# Tuning a minibinder against an ArsR/SmtB transcription factor

The target is a *Novosphingobium* transcription factor of the ArsR/SmtB family, or possibly one domain of it. The binding site is largely helical and hydrophobic, with a strand and a loop also contributing.

Target sequence: MDKIKAIGMMSALAQPTRLDVFLTLSRIGPEGLSVGELAKLMETLPNSMSTHLAILARAGVVTPSRVGRVVTYAVDPDAAKSLAVFLLEGGREA

Starting minibinder, 76 residues: SDDDDDEERAETTAKAIVAILEFAIRLSGGEDAEEKRRRIREIVRDFLARLLSPSSEESELAPWREFLEELREVIL

Here is the predicted structure of the unmutated complex.
Amino acid sequence: MDKIKAIGMMSALAQPTRLDVFLTLSRIGPEGLSVGELAKLMETLPNSMSTHLAILARAGVVTPSRVGRVVTYAVDPDAAKSLAVFLLEGGREA
Amino acid sequence: SDDDDDEERAETTAKAIVAILEFAIRLSGGEDAEEKRRRIREIVRDFLARLLSPSSEESELAPWREFLEELREVIL
């Protein structure tokens, strides 16, 4: 994982509401949740939640999927694991 | 997007690091996953207590380096 992508993901995650979204979607797993479901759980306005999810998705933290007419979001497990490796290595490269 | 409080940015960053590491541990499914998660939460609690202390904490990189090293020792 390159440094620019890792910084982007951390920037998206280092905000209280977006961090809570990540934690919730981590527990939910690959099925994910819709904007409406997340907004209800977080007691956040749907428009604000949509903006948070767009930021997380653009950074590569979450992935939208379409199920019928509903868009759900789930953590991208490969991206999250790559970020974990990057953080543990302290960004060192050969 | 939502307003970010600069006072909480360092705290939220530390919690984000932990959340990512805990996620990776859970996906790995190792025998020690729950114990590692418990130890990580203790490390973050102690780090945040030091960071938020009004009279004794430095704002230099050394506390962050130590924090990451403690997390690395638990995970690796």

The binder lays its first helix across target residues including Leu13, Phe22, Ala80 and Ala84, while the end of its third helix meets target Leu88. Each mutant is built on the running best, initially this starting design, and compared with it. Every structure and binding change here is a computational prediction, not an observation.

## p.Ala19Phe/p.Ile20Val/p.Leu21Asn/p.Leu76Phe

This mutant is predicted to bind the target far more loosely, and it yields no reliable bound structure. In the starting binder, Ala19 sits against target Phe22 and Leu23, Ile20 fills the central hydrophobic patch, and Leu21 and Leu76 meet target Leu88. A bulky ring at 19 or a polar amide at 21 could disrupt that fit, though the effects cannot be separated.

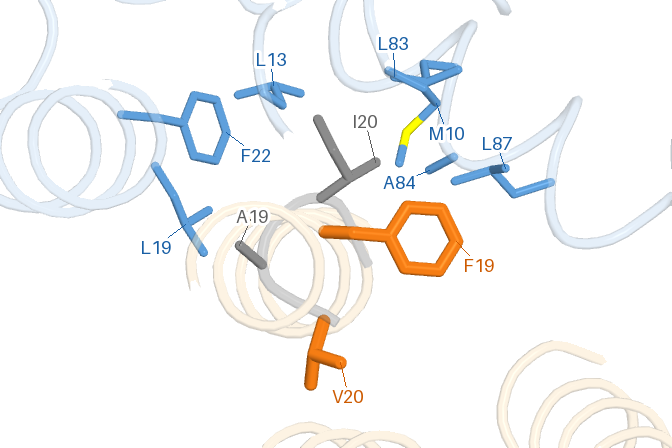
Binder p.Ile20Val and p.Ala19Phe, overlaid on the earlier pose near target Phe22, Leu83 and Ala84, with old side chains gray, new ones orange and target residues blue. These views use one predicted model apiece and draw its polar contacts as dashes; the text counts only contacts that most of the models share.

## p.Thr12Ile/p.Leu27Glu/p.Leu48Gln

Under these mutations, the modelled interface becomes neither stronger nor weaker. Binder Ile12 keeps threonine's contacts with target Ala14, Gln15 and Pro16 and adds Leu19. Binder Glu27 still meets target Lys81 but loses Pro77, and position 48 is off the interface. A gain and a loss may cancel, and the starting design stays.

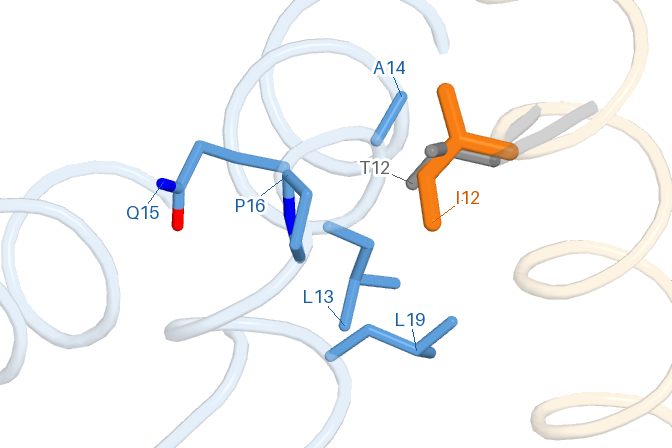
Binder p.Thr12Ile beside target Ala14, Gln15, Pro16 and Leu19.

## p.Phe23Tyr/p.Ala24Val/p.Leu52Ala

The binder with these mutations is predicted to outbind the running best, and replaces it. Its Tyr23 keeps the ring's contacts with target Phe22, Ser26, Val75, Pro77 and Ala80. Binder Ala24 only grazed target Ala84, whereas the larger valine rests against Ala80 and Lys81. Position 52 makes no lasting contact. Fuller packing at 24 is a plausible explanation, though it is not tested alone.

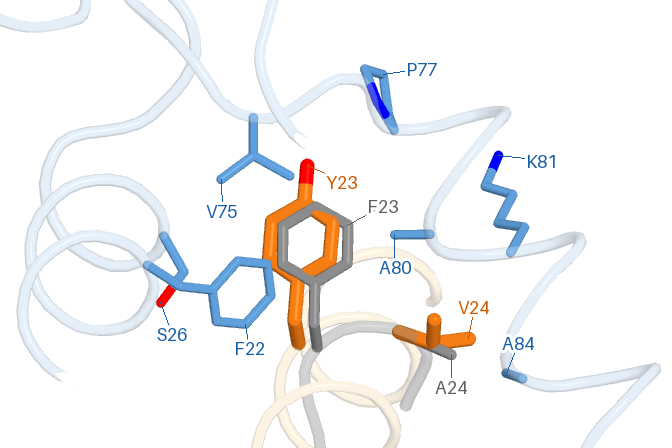
Binder p.Phe23Tyr and p.Ala24Val near target Phe22, Pro77, Ala80 and Lys81.

## p.Thr13Asn/p.Lys15Asp/p.Tyr23Glu

This combination is expected to lower affinity sharply, and no dependable complex emerges. Binder Thr13 only brushed target Met10 and Ala14, and binder Lys15 only brushed target Leu19. The likelier culprit is Glu23, which replaces a well-packed ring with a charge in mostly nonpolar surroundings.

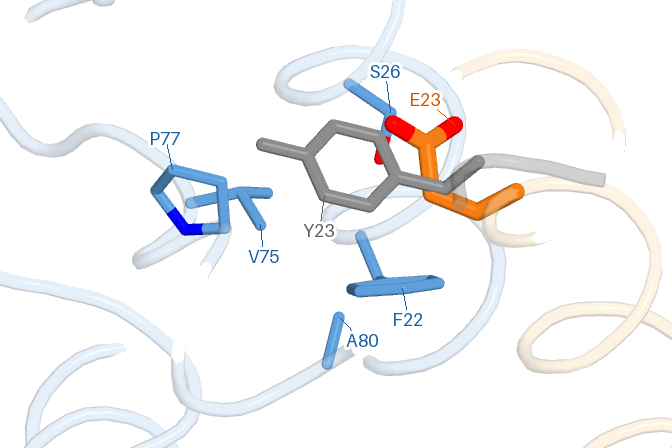
Binder p.Tyr23Glu with target Phe22, Val75, Pro77 and Ala80.

## p.Thr12Ile/p.Lys15Arg/p.Glu70Arg

These mutations seem to help predicted binding, and all are carried forward. Binder Ile12 again reaches target Leu19 while holding Ala14 and Gln15, and the unchanged binder Ile17 picks up target Met10. Binder Arg15 skims target Leu19 much as lysine did, and position 70 stays clear of the target. The extra hydrophobic contact may account for the gain.

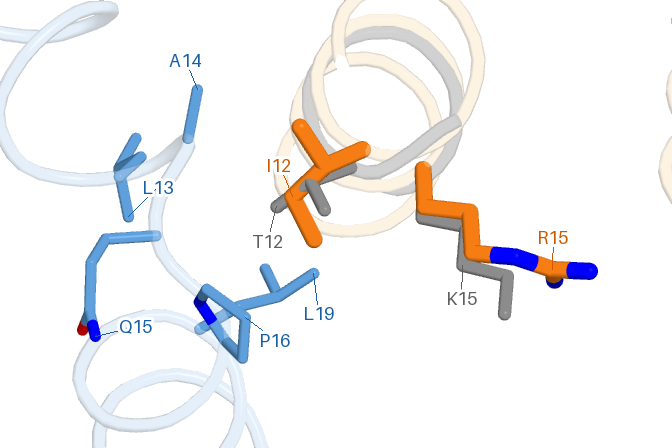
Binder p.Thr12Ile and p.Lys15Arg near target Ala14, Gln15 and Leu19.

## p.Arg15Gln/p.Ala19Arg/p.Leu21Ile/p.Trp64Val

Relative to the running best, this mutant is a far poorer binder in the model, with no convincing placement on the target. Arginine at 19 puts a long, charged chain where a methyl group met target Phe22 and Leu23. Isoleucine at 21 reshapes the contact with target Ala84 and Leu88. Binder position 15 is peripheral, while losing Trp64, off the interface, might unsettle the binder's fold.

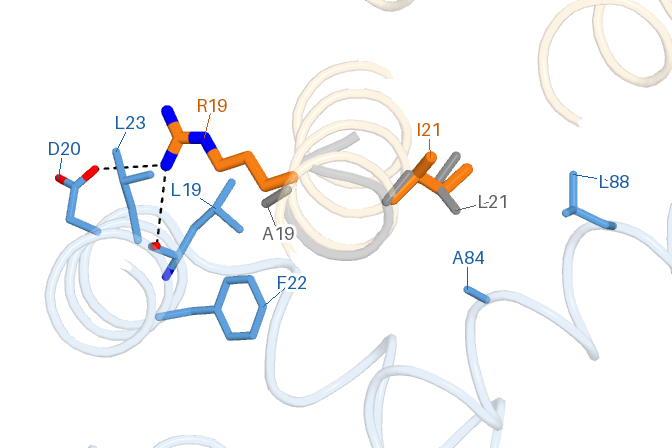
Binder p.Ala19Arg and p.Leu21Ile with target Phe22, Leu23, Ala84 and Leu88.

## p.Leu21Phe/p.Arg26Glu/p.Leu27Gln

This mutant is predicted to bind more loosely. Binder Phe21 adds target Leu87 to its contacts with Ala84 and Leu88, and binder Ile12 gains target Pro16. However, Glu26 gives up arginine's hydrogen bonds to target Ser26 and its contact with Arg27, while Gln27 lets go of target Pro77 and Lys81. The losses along this edge apparently outweigh the additions.

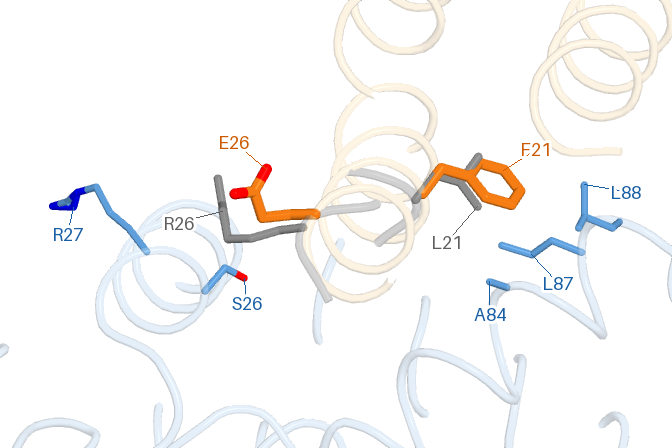
Binder p.Leu21Phe and p.Arg26Glu with target Ser26, Arg27, Leu87 and Leu88.

## p.Ala16Ile/p.Ala19Leu/p.Leu21Met

Under these mutations, the computed interface becomes much weaker, although each new side chain touches more of the target. Binder Ile16 spreads from target Leu13 to Met10, Ala14 and Leu19, binder Leu19 adds target Leu19, and binder Met21 adds target Leu87. Meanwhile, binder Ile12 loses target Gln15, and binder Ile17 loses target Met10 and Leu87. Larger residues may be propping the helix away from the surface.

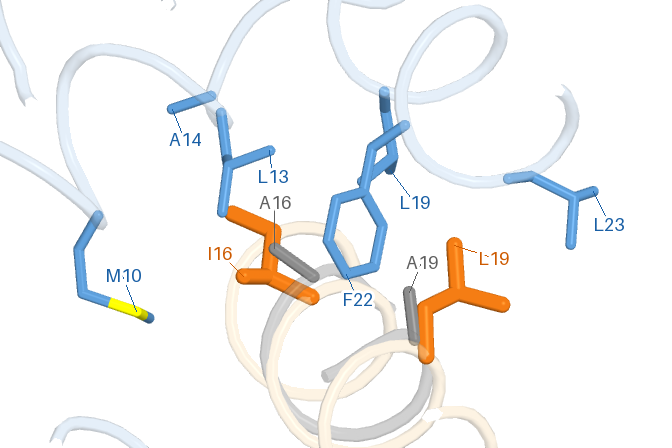
Binder p.Ala16Ile and p.Ala19Leu among target Leu13, Leu19, Phe22 and Leu23.

## p.Val18Ala/p.Ile20Val/p.Arg26Ala

This mutant is predicted to outbind the running best and takes its place. Binder Val20 keeps target Phe22, Leu83 and Ala84 but releases Leu13 and Ala80, and binder Val24 shows added packing with target Ala80. Ala26 forfeits the hydrogen bonds to target Ser26, so these appear dispensable, and position 18 is off the interface. Smaller side chains may let the helix settle, but the contacts do not clearly explain the gain.

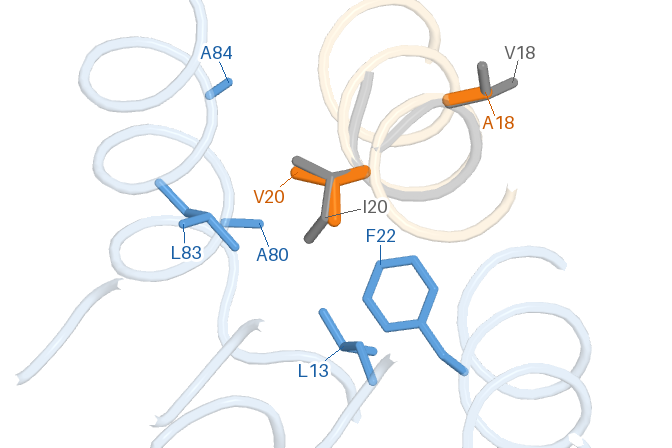
Binder p.Ile20Val and p.Val18Ala, with target Phe22, Leu83 and Ala84.

## p.Ile17Leu/p.Ala19Ile/p.Arg72Asn

These mutations are expected to lower affinity greatly, leaving the binder without a credible pose. Binder Ile17 had packed against target Met10 and Leu87, and Arg72 had hydrogen-bonded to the backbone of target Leu88, a reach asparagine may lack. Position 19 is again enlarged, so crowding against target Phe22 and Leu23 is also a suspect.

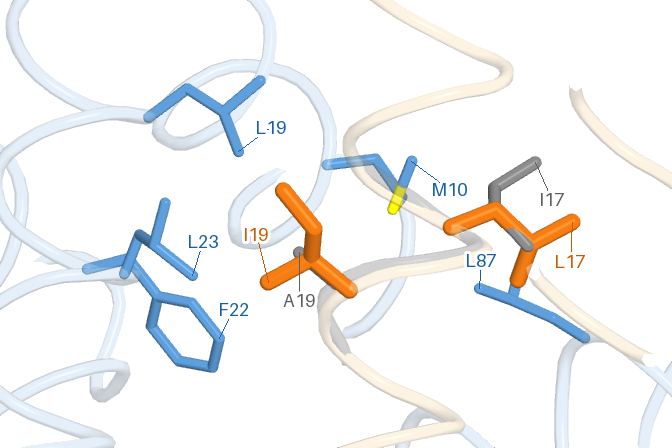
Binder p.Ala19Ile and p.Ile17Leu with target Met10, Phe22, Leu23 and Leu87.

## p.Ile17Ala/p.Arg37Val/p.Ser53Arg

This set seems to hurt predicted binding. Binder Ala17 hardly reaches target Met10 and Leu87, where isoleucine packed well. Positions 37 and 53 have no sustained contact before or after, so lost hydrophobic packing is the simplest reading.

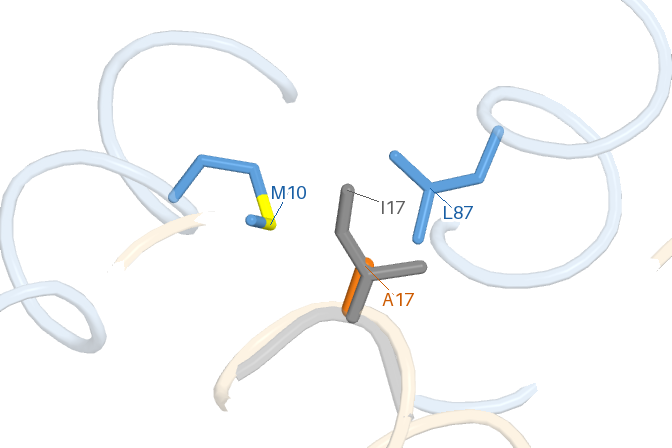
Binder p.Ile17Ala facing target Met10 and Leu87.

## p.Ala19Ser/p.Tyr23His/p.Leu71Phe/p.Ile75Val

Relative to the running best, these mutations make a much poorer predicted binder, with no trustworthy complex. Serine at 19 is small but brings a hydroxyl to target Phe22 and Leu23. Histidine at 23 offers a smaller, more polar ring to the patch around target Val75 and Pro77. Added polarity may be the problem, although binder positions 71 and 75 also change beside target Leu88.

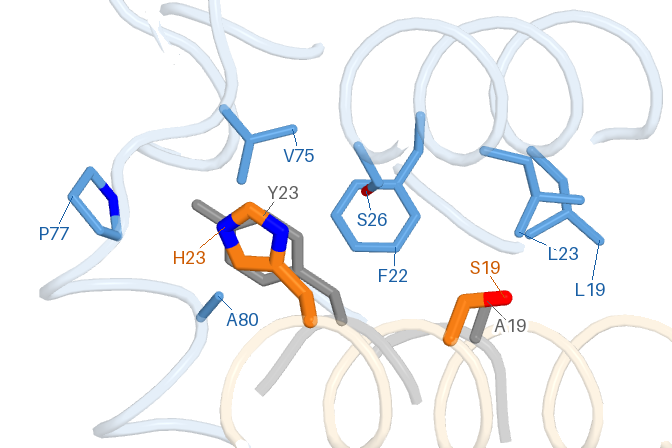
Binder p.Tyr23His and p.Ala19Ser with target Phe22, Leu23, Val75 and Pro77.

## p.Ile12Leu/p.Ala16Val/p.Tyr23Ile

This mutant is predicted to bind far more loosely, and its position on the target is unresolved. All the new residues are hydrophobic, which points toward shape. Ile23 lacks the flat ring that spanned target Phe22 and Pro77, Val16 adds bulk against target Leu13, and Leu12 changes the branching beside target Ala14 and Leu19.

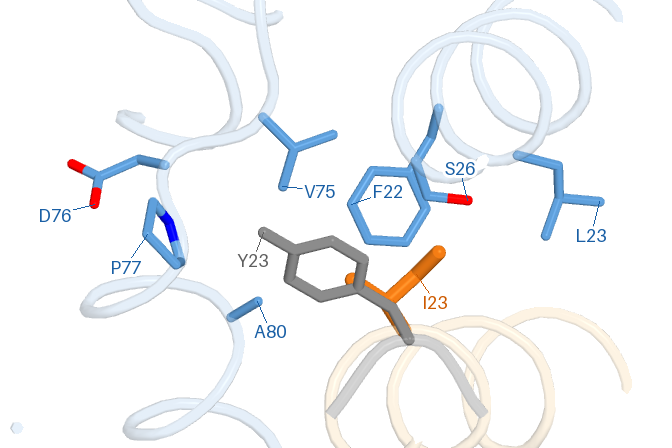
Binder p.Tyr23Ile with target Phe22, Ser26, Val75 and Pro77.

## p.Gly30Arg/p.Glu57Ala/p.Leu71Ala/p.Ile75Val

Under these mutations, the modelled interface becomes stronger, and the mutant becomes the running best. Binder Val75 rests on target Leu88 as isoleucine did, and Ala71, like leucine, only skirts it. Loop positions 30 and 57 do not engage the target. The contacts leave the improvement unexplained.

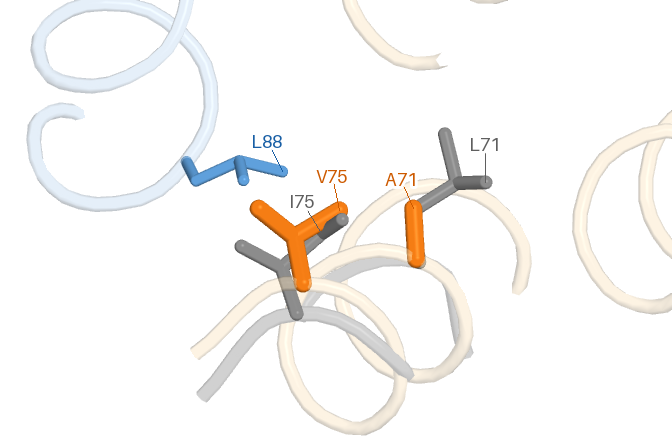
Binder p.Ile75Val and p.Leu71Ala beside target Leu88.

## p.Ala16Phe/p.Val24Glu/p.Arg72Tyr

The binder with these mutations is predicted to underperform the running best by a wide margin, and no reliable pose is found. Phe16 probably crowds target Leu13, and Glu24 replaces nonpolar packing on target Ala80 and Lys81 with a charge. Tyr72 removes a positive charge near target Arg92, but any benefit is not enough.

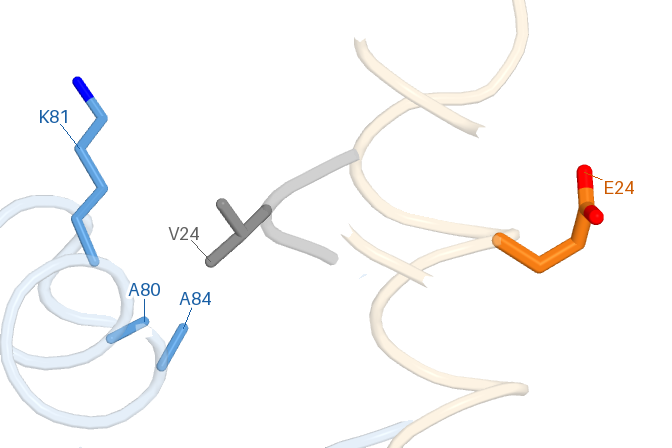
Binder p.Val24Glu, overlaid on the earlier pose near target Ala80, Lys81 and Ala84.

## p.Asp2Pro/p.Asp3Pro/p.Asp4Glu

These mutations are expected to leave affinity intact, and they are not kept. They lie at the binder's N-terminus, which makes no lasting target contact. Proline disrupts the middle of a helix but is often tolerated at its start.

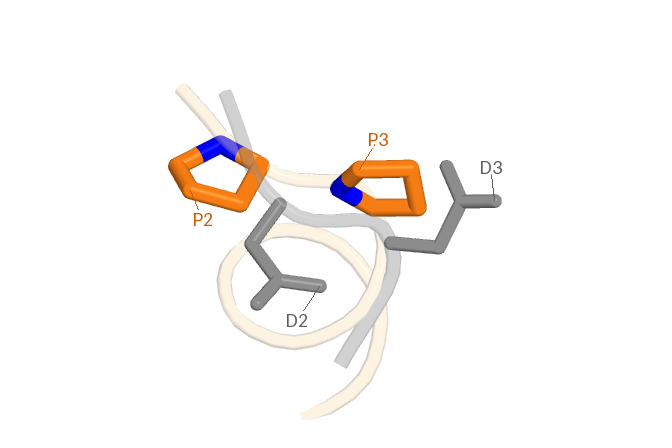
Binder p.Asp2Pro and p.Asp3Pro, with no target residue close enough to show.

## p.Asp46Arg/p.Ser53Arg/p.Trp64Phe

This combination seems to hurt binding in the model. None of these binder positions holds on to the target before or after, so contacts offer no explanation. Altered surface charge or internal packing might be responsible.

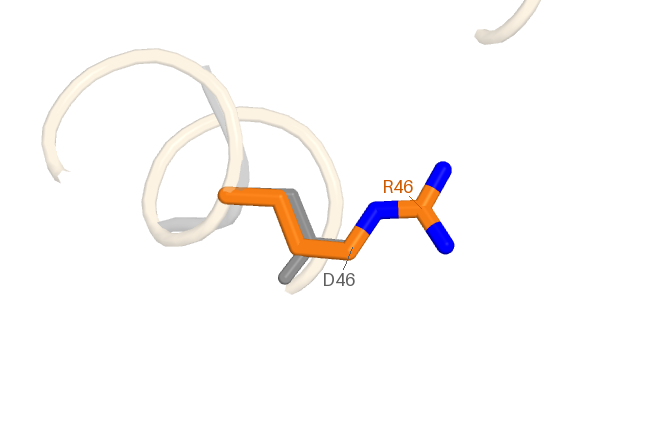
Binder p.Asp46Arg, with no target residue in range.

## p.Ile17Ala/p.Ile40Leu/p.Trp64Phe

Relative to the running best, this mutant is predicted to be a far poorer binder. Binder Ala17 again largely withdraws from target Met10 and Leu87. Positions 40 and 64 are off the interface but may disturb the helical bundle, which could explain why the drop exceeds that of the earlier Ala17 mutant.

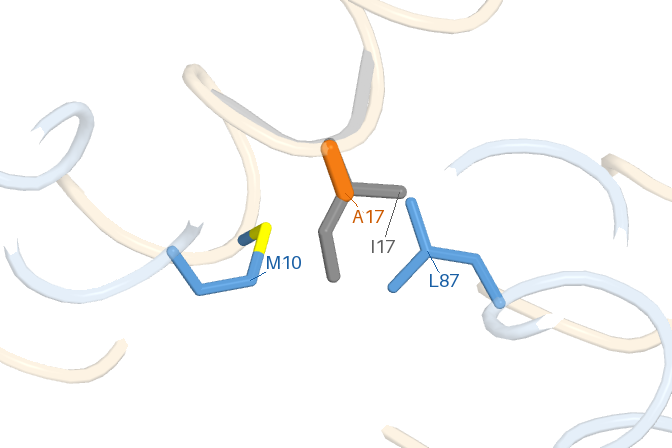
Binder p.Ile17Ala opposite target Met10 and Leu87.

## p.Leu27Glu/p.Ile40Leu/p.Pro54Val

This mutant is predicted to bind more loosely. Binder Glu27 loses both target Pro77 and Lys81, and binder Val24 loses target Ala80, although binder Ile12 gains target Pro16. Positions 40 and 54 remain out of contact. The earlier Glu27 mutant broke even, but it kept the Lys81 contact and also introduced Ile12, which may have offset a cost.

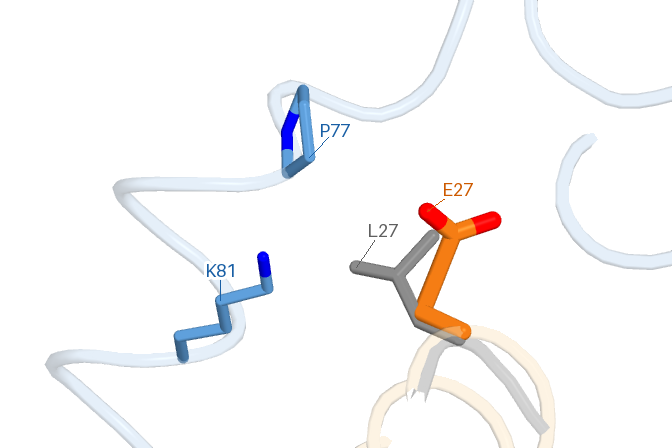
Binder p.Leu27Glu with target Pro77 and Lys81.

## The final design

The overall best is the p.Gly30Arg/p.Glu57Ala/p.Leu71Ala/p.Ile75Val mutant, which also inherits p.Phe23Tyr/p.Ala24Val/p.Leu52Ala, p.Thr12Ile/p.Lys15Arg/p.Glu70Arg and p.Val18Ala/p.Ile20Val/p.Arg26Ala. It is predicted to bind far better than the starting design, with a confidently modelled interface.

Final sequence: SDDDDDEERAEITARAIAAVLEYVIALSGREDAEEKRRRIREIVRDFLARLASPSSAESELAPWREFLERAREVVL

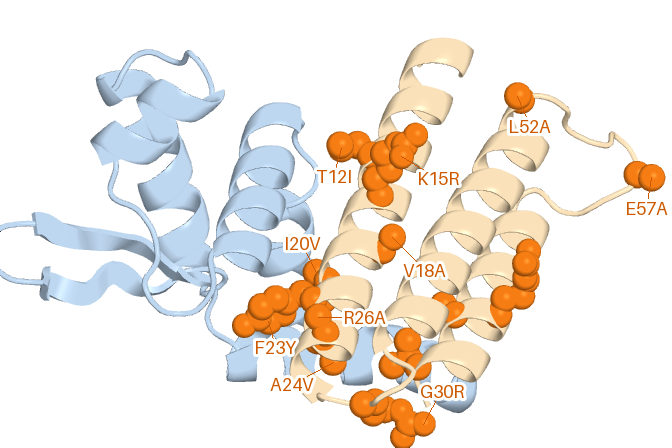
The final complex, with the target pale blue, the binder pale orange and side chains that differ from the start as orange spheres.

## What this target wants

The predictions favor a closely fitted, mostly nonpolar face on the binder's first helix. Since the mutations always come in groups, each preference is an inference.

At binder position 12, they favor isoleucine, which reaches target Leu19. Positions 17 and 21 suit isoleucine and leucine respectively, covering target Met10, Ala84, Leu87 and Leu88. Valine fits at 20, against target Phe22, Leu83 and Ala84, and at 24, against target Ala80 and Lys81. Position 23 suits a large aromatic ring such as tyrosine, and leucine at 27 extends the packing to target Pro77 and Lys81. Binder Arg72, Val75 and Leu76 complete the interface around target Leu88.

The predictions also favor alanine at binder positions 16 and 19, since every mutant replacing either fares far worse. They argue against charged or small polar residues on this face, against trimming Ile17 to alanine, and, more tentatively, against replacing Trp64. Extra contacts alone do not improve predicted binding: the favored side chains are those that seem to let the whole helix lie snugly on the target.